Researcher: The target is a PilZ domain-containing protein from Gammaproteobacteria.

Target sequence: MPIEQRWSERKPIEMDVALYYPPVGTIMGRTRDISLEGMFVRTHGAELPVEAELQVSFVSEGQTRTHEHRMPAYVVHGSDEGVGLMLRHVDYSDFYALRYMITAA

Starting minibinder sequence: DEYYLAIFFFPVKIGGKEVPALLLVPDNEEDSREVERILRERGIPFRKLVIRFSSEEEYEEFIKENGIDKEKSFEELERILSQ

A model of the two together, with the target as the first chain:
């Protein structure tokens, strides 16, 4: 099975995220879809320029305790609905959490 | 003590259709730069994600789980690009 088929799939997973963007501060949003390389986040009209650098954070549940996963990302697309984000680099523990969530959906 | 893997996401043409392709480049910044150079020379847009592992054990488990051949990154790239 080609790896790219499993890894490039976007899943319609809706979860709360926080975007930490210093020029604005903390922006609360909710994902529309998630893949292993990025996500689209509904931001209710918050303006984030293309190529803006930020940190995206979510909390994983279903383990013995909750964990916050904060990852650097950048904006690749913006619209009235929200922003498309790409991840740049991740620690394996955060990557594992994303993969688990995507494959359990 | 630094174990990382780069993932390249890029389009390739198969039978005149663009399909997504991905290449895993283990633990070698020089090889990662060479992959970037090859893709740029061919005018292929790409995105790169880096995974950092906290231990050799995590890294080797990931390699095994995903069937990655650490010595065949360029051979795999050429195979993908020549389809």

Modeller: The structures and binding effects here are model predictions, so experiments might show something different.

Researcher: What does L24F do, on the binder's second strand?

Modeller: It is predicted to strengthen binding. Leucine rests against target W7, and phenylalanine keeps that contact while also reaching target I3. The larger ring probably covers more of this hydrophobic patch on the target's helix. This mutant becomes the current lead, and further changes build on it.

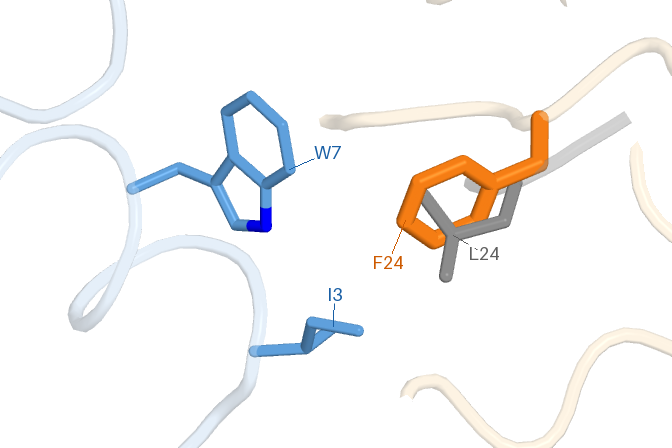
Binder L24F beside target I3 and W7, with the old side chain gray, the new one orange and target residues blue. Throughout, dashed lines are the polar contacts of just the one model drawn; only those that persist from model to model count as bonds in the text.

Researcher: And F9Y, on the first strand?

Modeller: The calculation strongly disfavors it. Phenylalanine contacts target W7, E37 and M86, whereas tyrosine loses M86. The added hydroxyl may be hard to accommodate in a partly buried site without a hydrogen-bond partner. The current lead keeps F9.

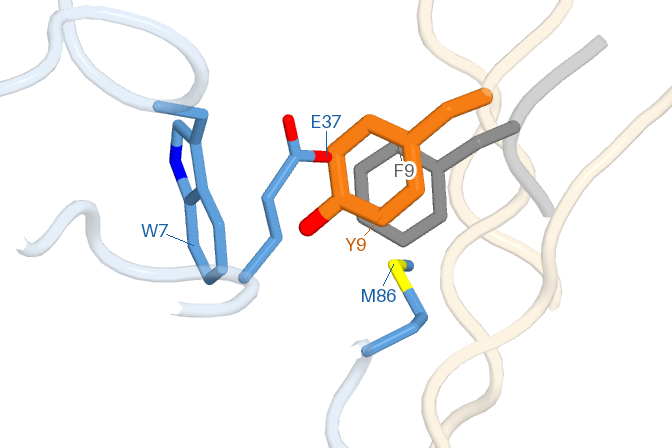
Binder F9Y with target W7, E37 and M86.

Researcher: What about I7W, on the same strand?

Modeller: That is predicted to weaken binding greatly, so isoleucine stays. It lies against the target's W7, and with tryptophan in its place the binder cannot be positioned reliably. The space may be too tight for a second bulky ring system.

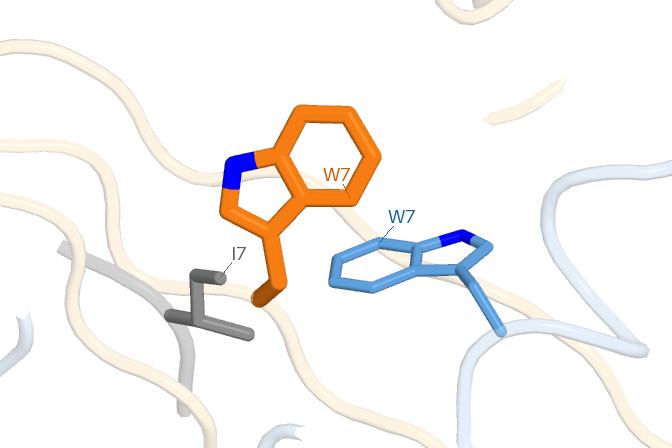
Binder I7W with the target's W7.

Researcher: Suppose L22A on the second strand comes with N66D on the second helix.

Modeller: The pair is predicted to diminish binding and is dropped. Binder L22 sits against target E4 and W7, while alanine only grazes the target's N-terminal residues. Binder N66 has marginal contacts, and aspartate gains a salt bridge to target R99. Lost packing may outweigh that gain, though the two effects aren't separated.

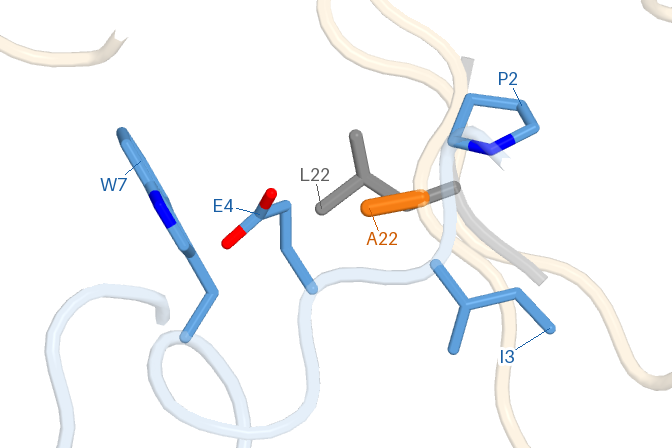
Binder L22A with target P2, I3, E4 and W7.

Researcher: How does I51W fare, on the third strand?

Modeller: It is heavily disfavored by the calculation. Isoleucine nestles against target V90 and Y92, between binder residues that hydrogen-bond to the target's backbone. The mutant has no dependable bound arrangement, perhaps because tryptophan crowds this strand pairing. The current lead retains I51.

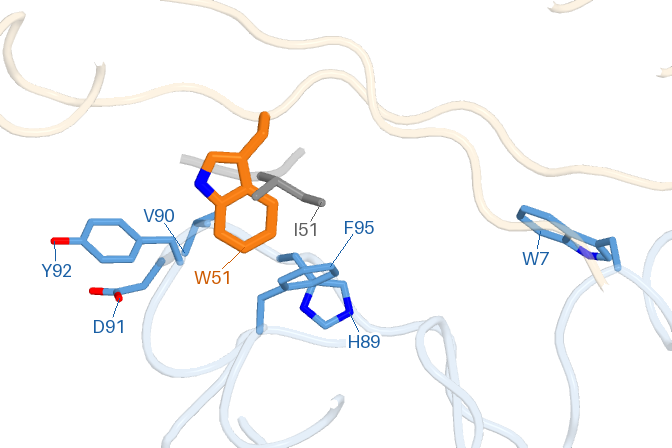
Binder I51W amid target W7, H89, V90, D91, Y92 and F95.

Researcher: What if L49V on that strand is combined with E65Y on the second helix?

Modeller: Binding is predicted to weaken sharply, and neither is kept. In the current lead, L49 meets target L87, R88 and V90, and E65 forms a salt bridge with target R99. Valine has less reach and tyrosine lacks the charge, but the mutant's placement is too uncertain to show which matters.

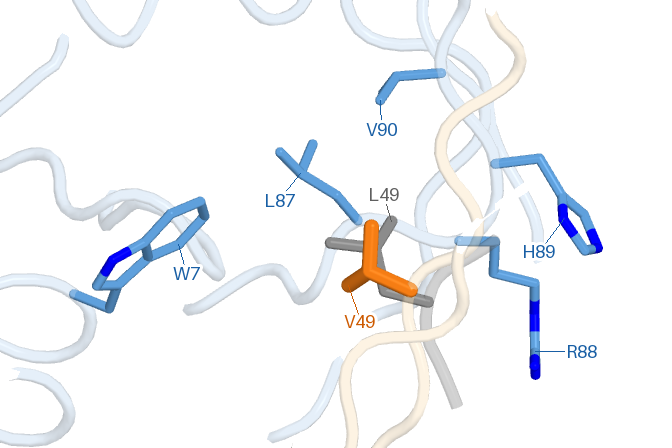
Binder L49V with target W7, L87, R88, H89 and V90.

Researcher: And F53Y, further along the third strand?

Modeller: It is predicted to diminish binding substantially, so phenylalanine remains. That ring leans on target Y92, while tyrosine finds no consistent partner, and binder F24 also loses target I3. I infer that a polar tip suits this aromatic contact poorly.

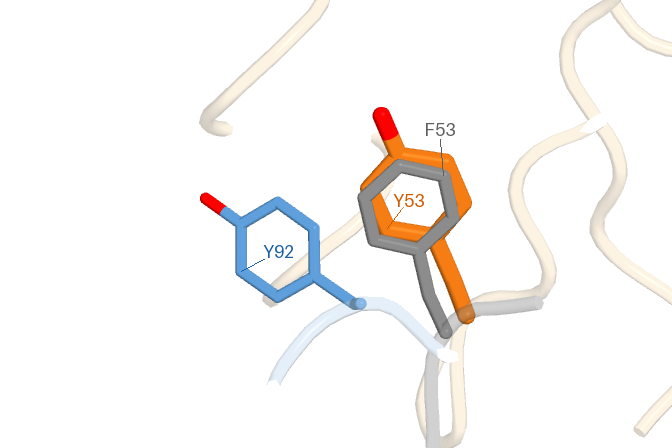
Binder F53Y next to target Y92.

Researcher: What happens with F62N, on the second helix?

Modeller: The calculation disfavors it by a wide margin. Phenylalanine spans target W7 and F95, but asparagine merely brushes target Y92. The binder shifts, and its F9 and F24 lose contacts too. This suggests that F62, which stays, is a hydrophobic anchor that a small polar group cannot replace.

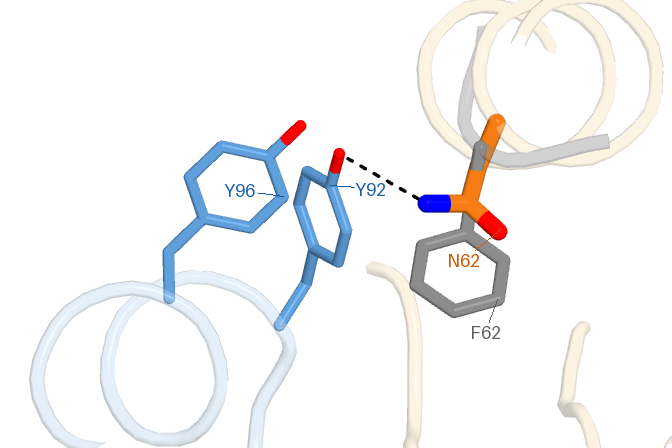
Binder F62N with target Y92 and Y96, the old binder overlaid on the new pose.

Researcher: How about Y4R on the first strand, with R52T on the third?

Modeller: Predicted binding is essentially unchanged, and the current lead stands. Binder Y4 touches target H89, a contact its replacement gives up. Threonine adds a hydrogen bond to that histidine and preserves binder R52's backbone bonds to target V90 and Y92. The loss and gain may cancel.

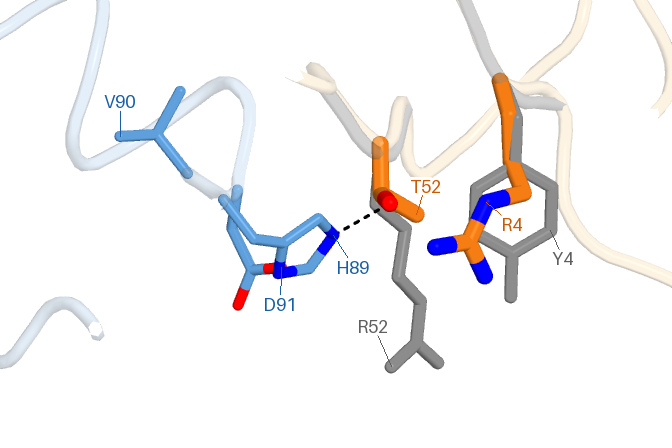
Binder R52T and Y4R with target H89, V90 and D91.

Researcher: What does E65T do alone, on the second helix?

Modeller: It is predicted to weaken binding markedly. Glutamate's salt bridge to target R99 disappears, and the short, neutral threonine makes no lasting contact. Binder I51 and F62 gain contacts without making up the loss, so the charge pair appears important. Glutamate stays.

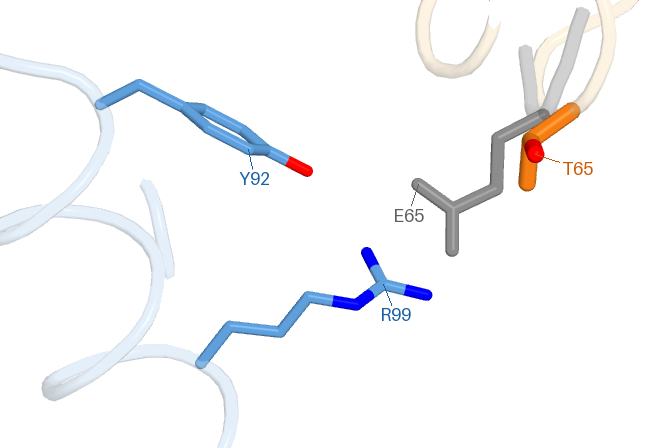
Binder E65T with target Y92 and R99.

Researcher: And R47M with R52A, both on the third strand?

Modeller: That mutant is strongly disfavored by the calculation and set aside. Binder R47 lies across target Y74, V76 and M86, while binder R52 pairs through its backbone with target V90 and Y92. Both charges go, and alanine is a poorer strand former, but without a trustworthy model of the complex the cause remains open.

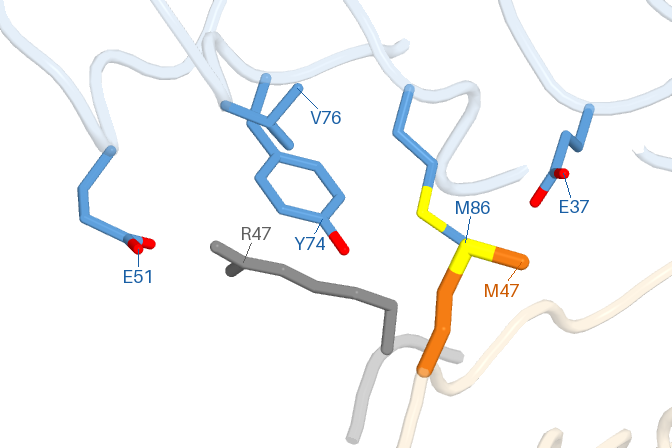
Binder R47M with target E37, E51, Y74, V76 and M86, the mutant overlaid on the earlier pose.

Researcher: What about F53S on the third strand and E58K on the second helix?

Modeller: Together they are predicted to diminish binding greatly, so neither carries forward. Both original residues contact target Y92. Serine loses it, lysine scarcely reaches it, and the binder moves, taking its I7 away from target W7. Removing the ring and reversing the charge could each contribute.

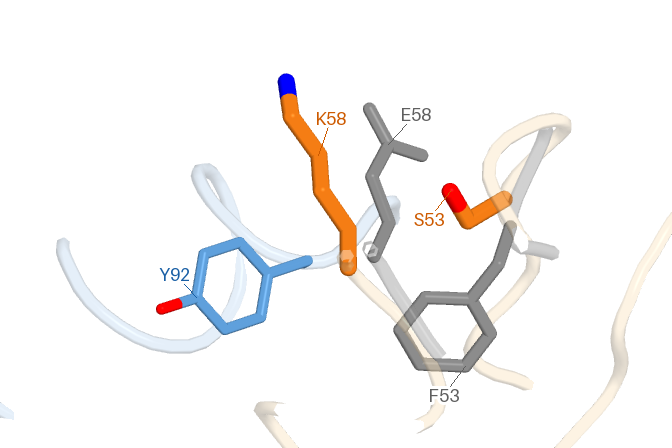
Binder E58K and F53S with target Y92, the old binder overlaid on the new pose.

Researcher: Take K48I and F53L, both on the third strand.

Modeller: Predicted binding weakens considerably, leaving the current lead in place. Binder position 48 only skims target M86 to R88 with either side chain, and leucine still touches target Y92, as phenylalanine does. Binder I51 loses target Y92 and binder F24 loses target I3, but other contacts appear, so the size of the drop isn't well explained.

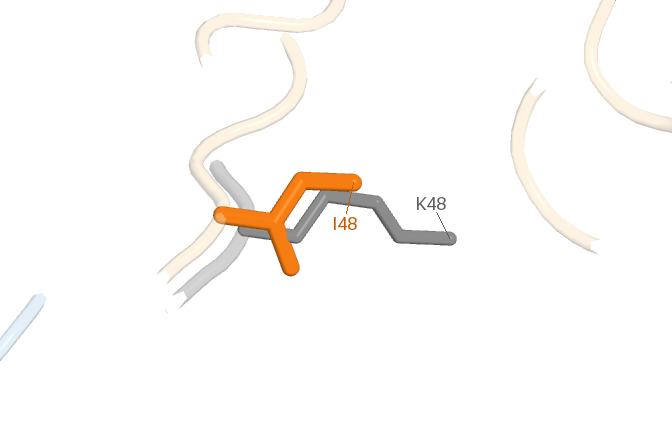
Binder K48I, with no target residue near enough to be drawn.

Researcher: How do F62W and E65Q fare on the second helix?

Modeller: The calculation heavily disfavors them, and both are discarded. The mutant's binding geometry is unresolved. Tryptophan may be too large for phenylalanine's place against target W7 and F95, and neutral glutamine cannot reproduce the salt bridge to target R99.

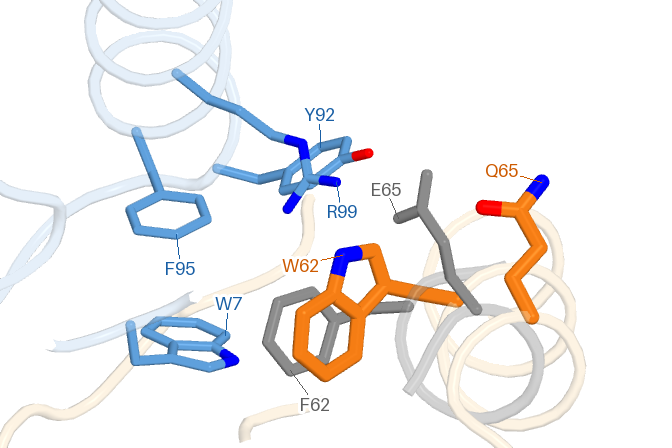
Binder F62W and E65Q with target W7, Y92, F95 and R99.

Researcher: And R52K on the third strand, with F62V on the second helix?

Modeller: This pair is predicted to weaken binding severely and isn't adopted. Lysine preserves the backbone pairing and adds contact with target H89, while valine loses target W7 and F95. The missing ring is the likelier cause given F62N, although this mutant doesn't isolate it.

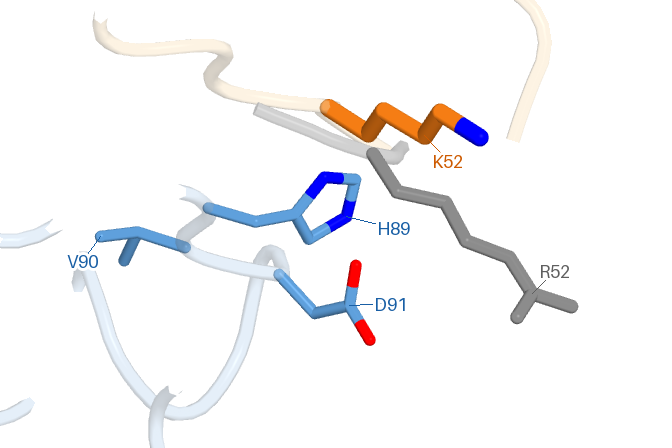
Binder R52K with target H89, V90 and D91.

Researcher: What follows from F24Y on the second strand and V50E on the third?

Modeller: Binding is predicted to diminish steeply, so the current lead holds. Tyrosine loses target I3 and W7. Glutamate gains a salt bridge to target R88 and hydrogen bonds to target H89, but valine's backbone bond to R88 is gone. The binder also shifts, pulling its I7 and F9 off target W7. The new polar contacts apparently cannot compensate.

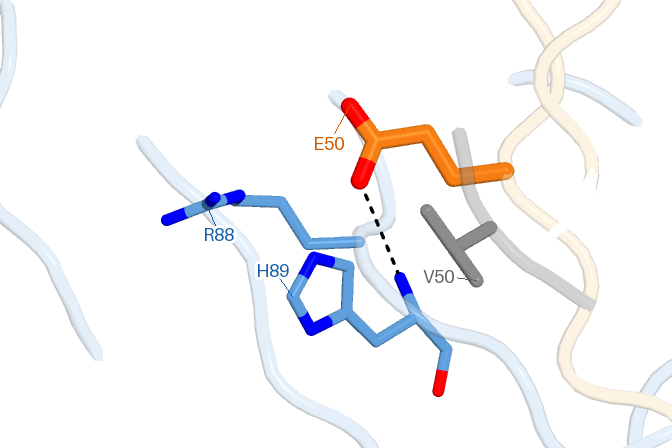
Binder V50E with target R88 and H89.

Researcher: What about F62R with E65I, on the second helix?

Modeller: They are strongly disfavored by the calculation and left out. No reliable complex emerges. Arginine would bring a charge to phenylalanine's site against target W7 and F95, while isoleucine removes the acidic partner of target R99. Either could be costly.

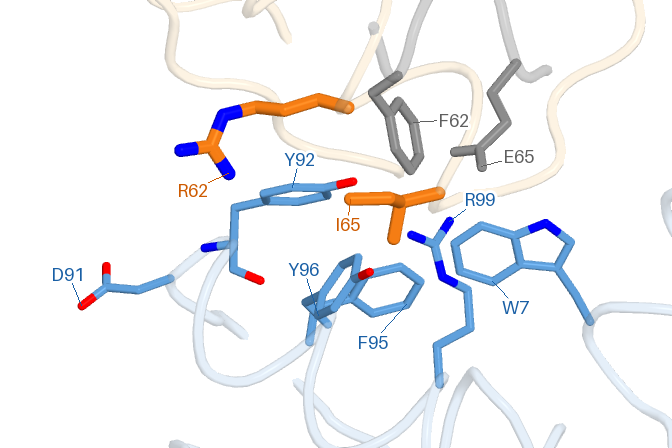
Binder F62R and E65I with target W7, Y92, F95 and R99, the mutant overlaid on the earlier pose.

Researcher: And L49A with F53H, on the third strand?

Modeller: They are predicted to weaken binding greatly, and neither stays. Alanine would offer little of leucine's surface to target L87, R88 and V90, and histidine is a more polar neighbor than phenylalanine for target Y92. That reasoning is tentative, since the mutant cannot be placed with confidence.

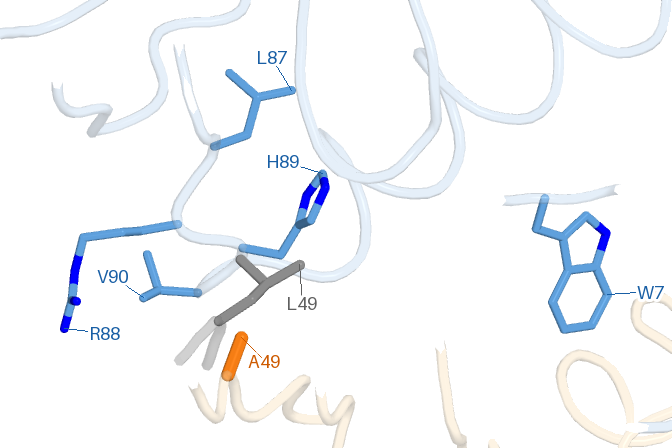
Binder L49A with target W7, L87, R88, H89 and V90.

Researcher: What does P20R on the second strand do with R52T on the third?

Modeller: The combination is predicted to boost binding and becomes the current lead. Proline hardly reaches target E4, whereas arginine lies against it and forms salt bridges with target E4 and E37. Threonine keeps the backbone pairing while touching and hydrogen-bonding to target H89. Matching the acidic patch plausibly helps, but neither change appears alone, so the credit can't be divided.

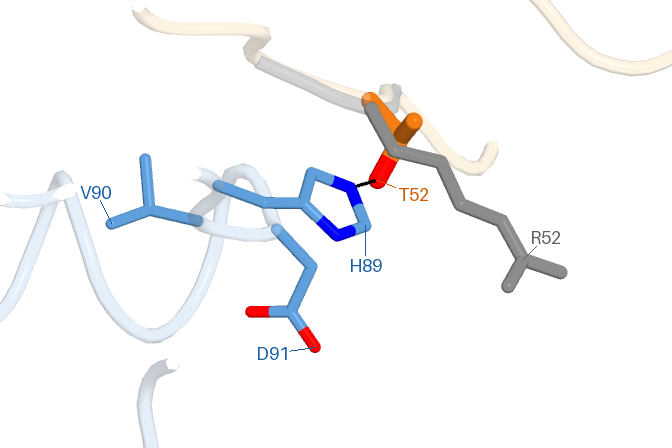
Binder R52T with target H89, V90 and D91.

Researcher: Which design comes out best overall?

Modeller: The one carrying L24F, P20R and R52T. The calculation strongly favors it over the start, and its interface is modelled with confidence.

Final sequence: DEYYLAIFFFPVKIGGKEVRALLFVPDNEEDSREVERILRERGIPFRKLVITFSSEEEYEEFIKENGIDKEKSFEELERILSQ

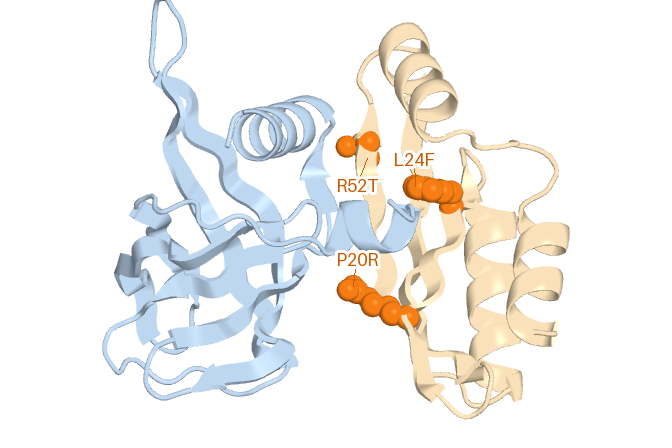
The final complex, with the target pale blue, the binder pale orange and side chains that differ from the start as orange spheres.

Researcher: So what does this target want from a binder?

Modeller: The predictions favor a strand that pairs with the target's backbone at R88, V90 and Y92, through binder positions 50 and 52, with hydrophobic side chains around it. Binder I7, F9, L22, F24 and F62 surround target W7, with F62 also reaching target Y92 and F95. Aliphatic L49 and I51 on the binder cover target V90, and binder F53 meets target Y92. Phenylalanine is the preferred residue among those tried at binder positions 9, 24, 53 and 62.

Around that core, the favored design has complementary polar groups: an acid at binder position 65 for target R99, arginine at 20 for target E4 and E37, arginine at 47 for target E51, and threonine at 52 for target H89. Of these, only the acid is supported by a single change.

The predictions argue against tryptophan at binder positions 7 and 51, added hydroxyls on the rings at 9 and 53, a small polar residue at 62, and removing the charge at 65. Mutants that gain a salt bridge while giving up packing around target W7 are also disfavored.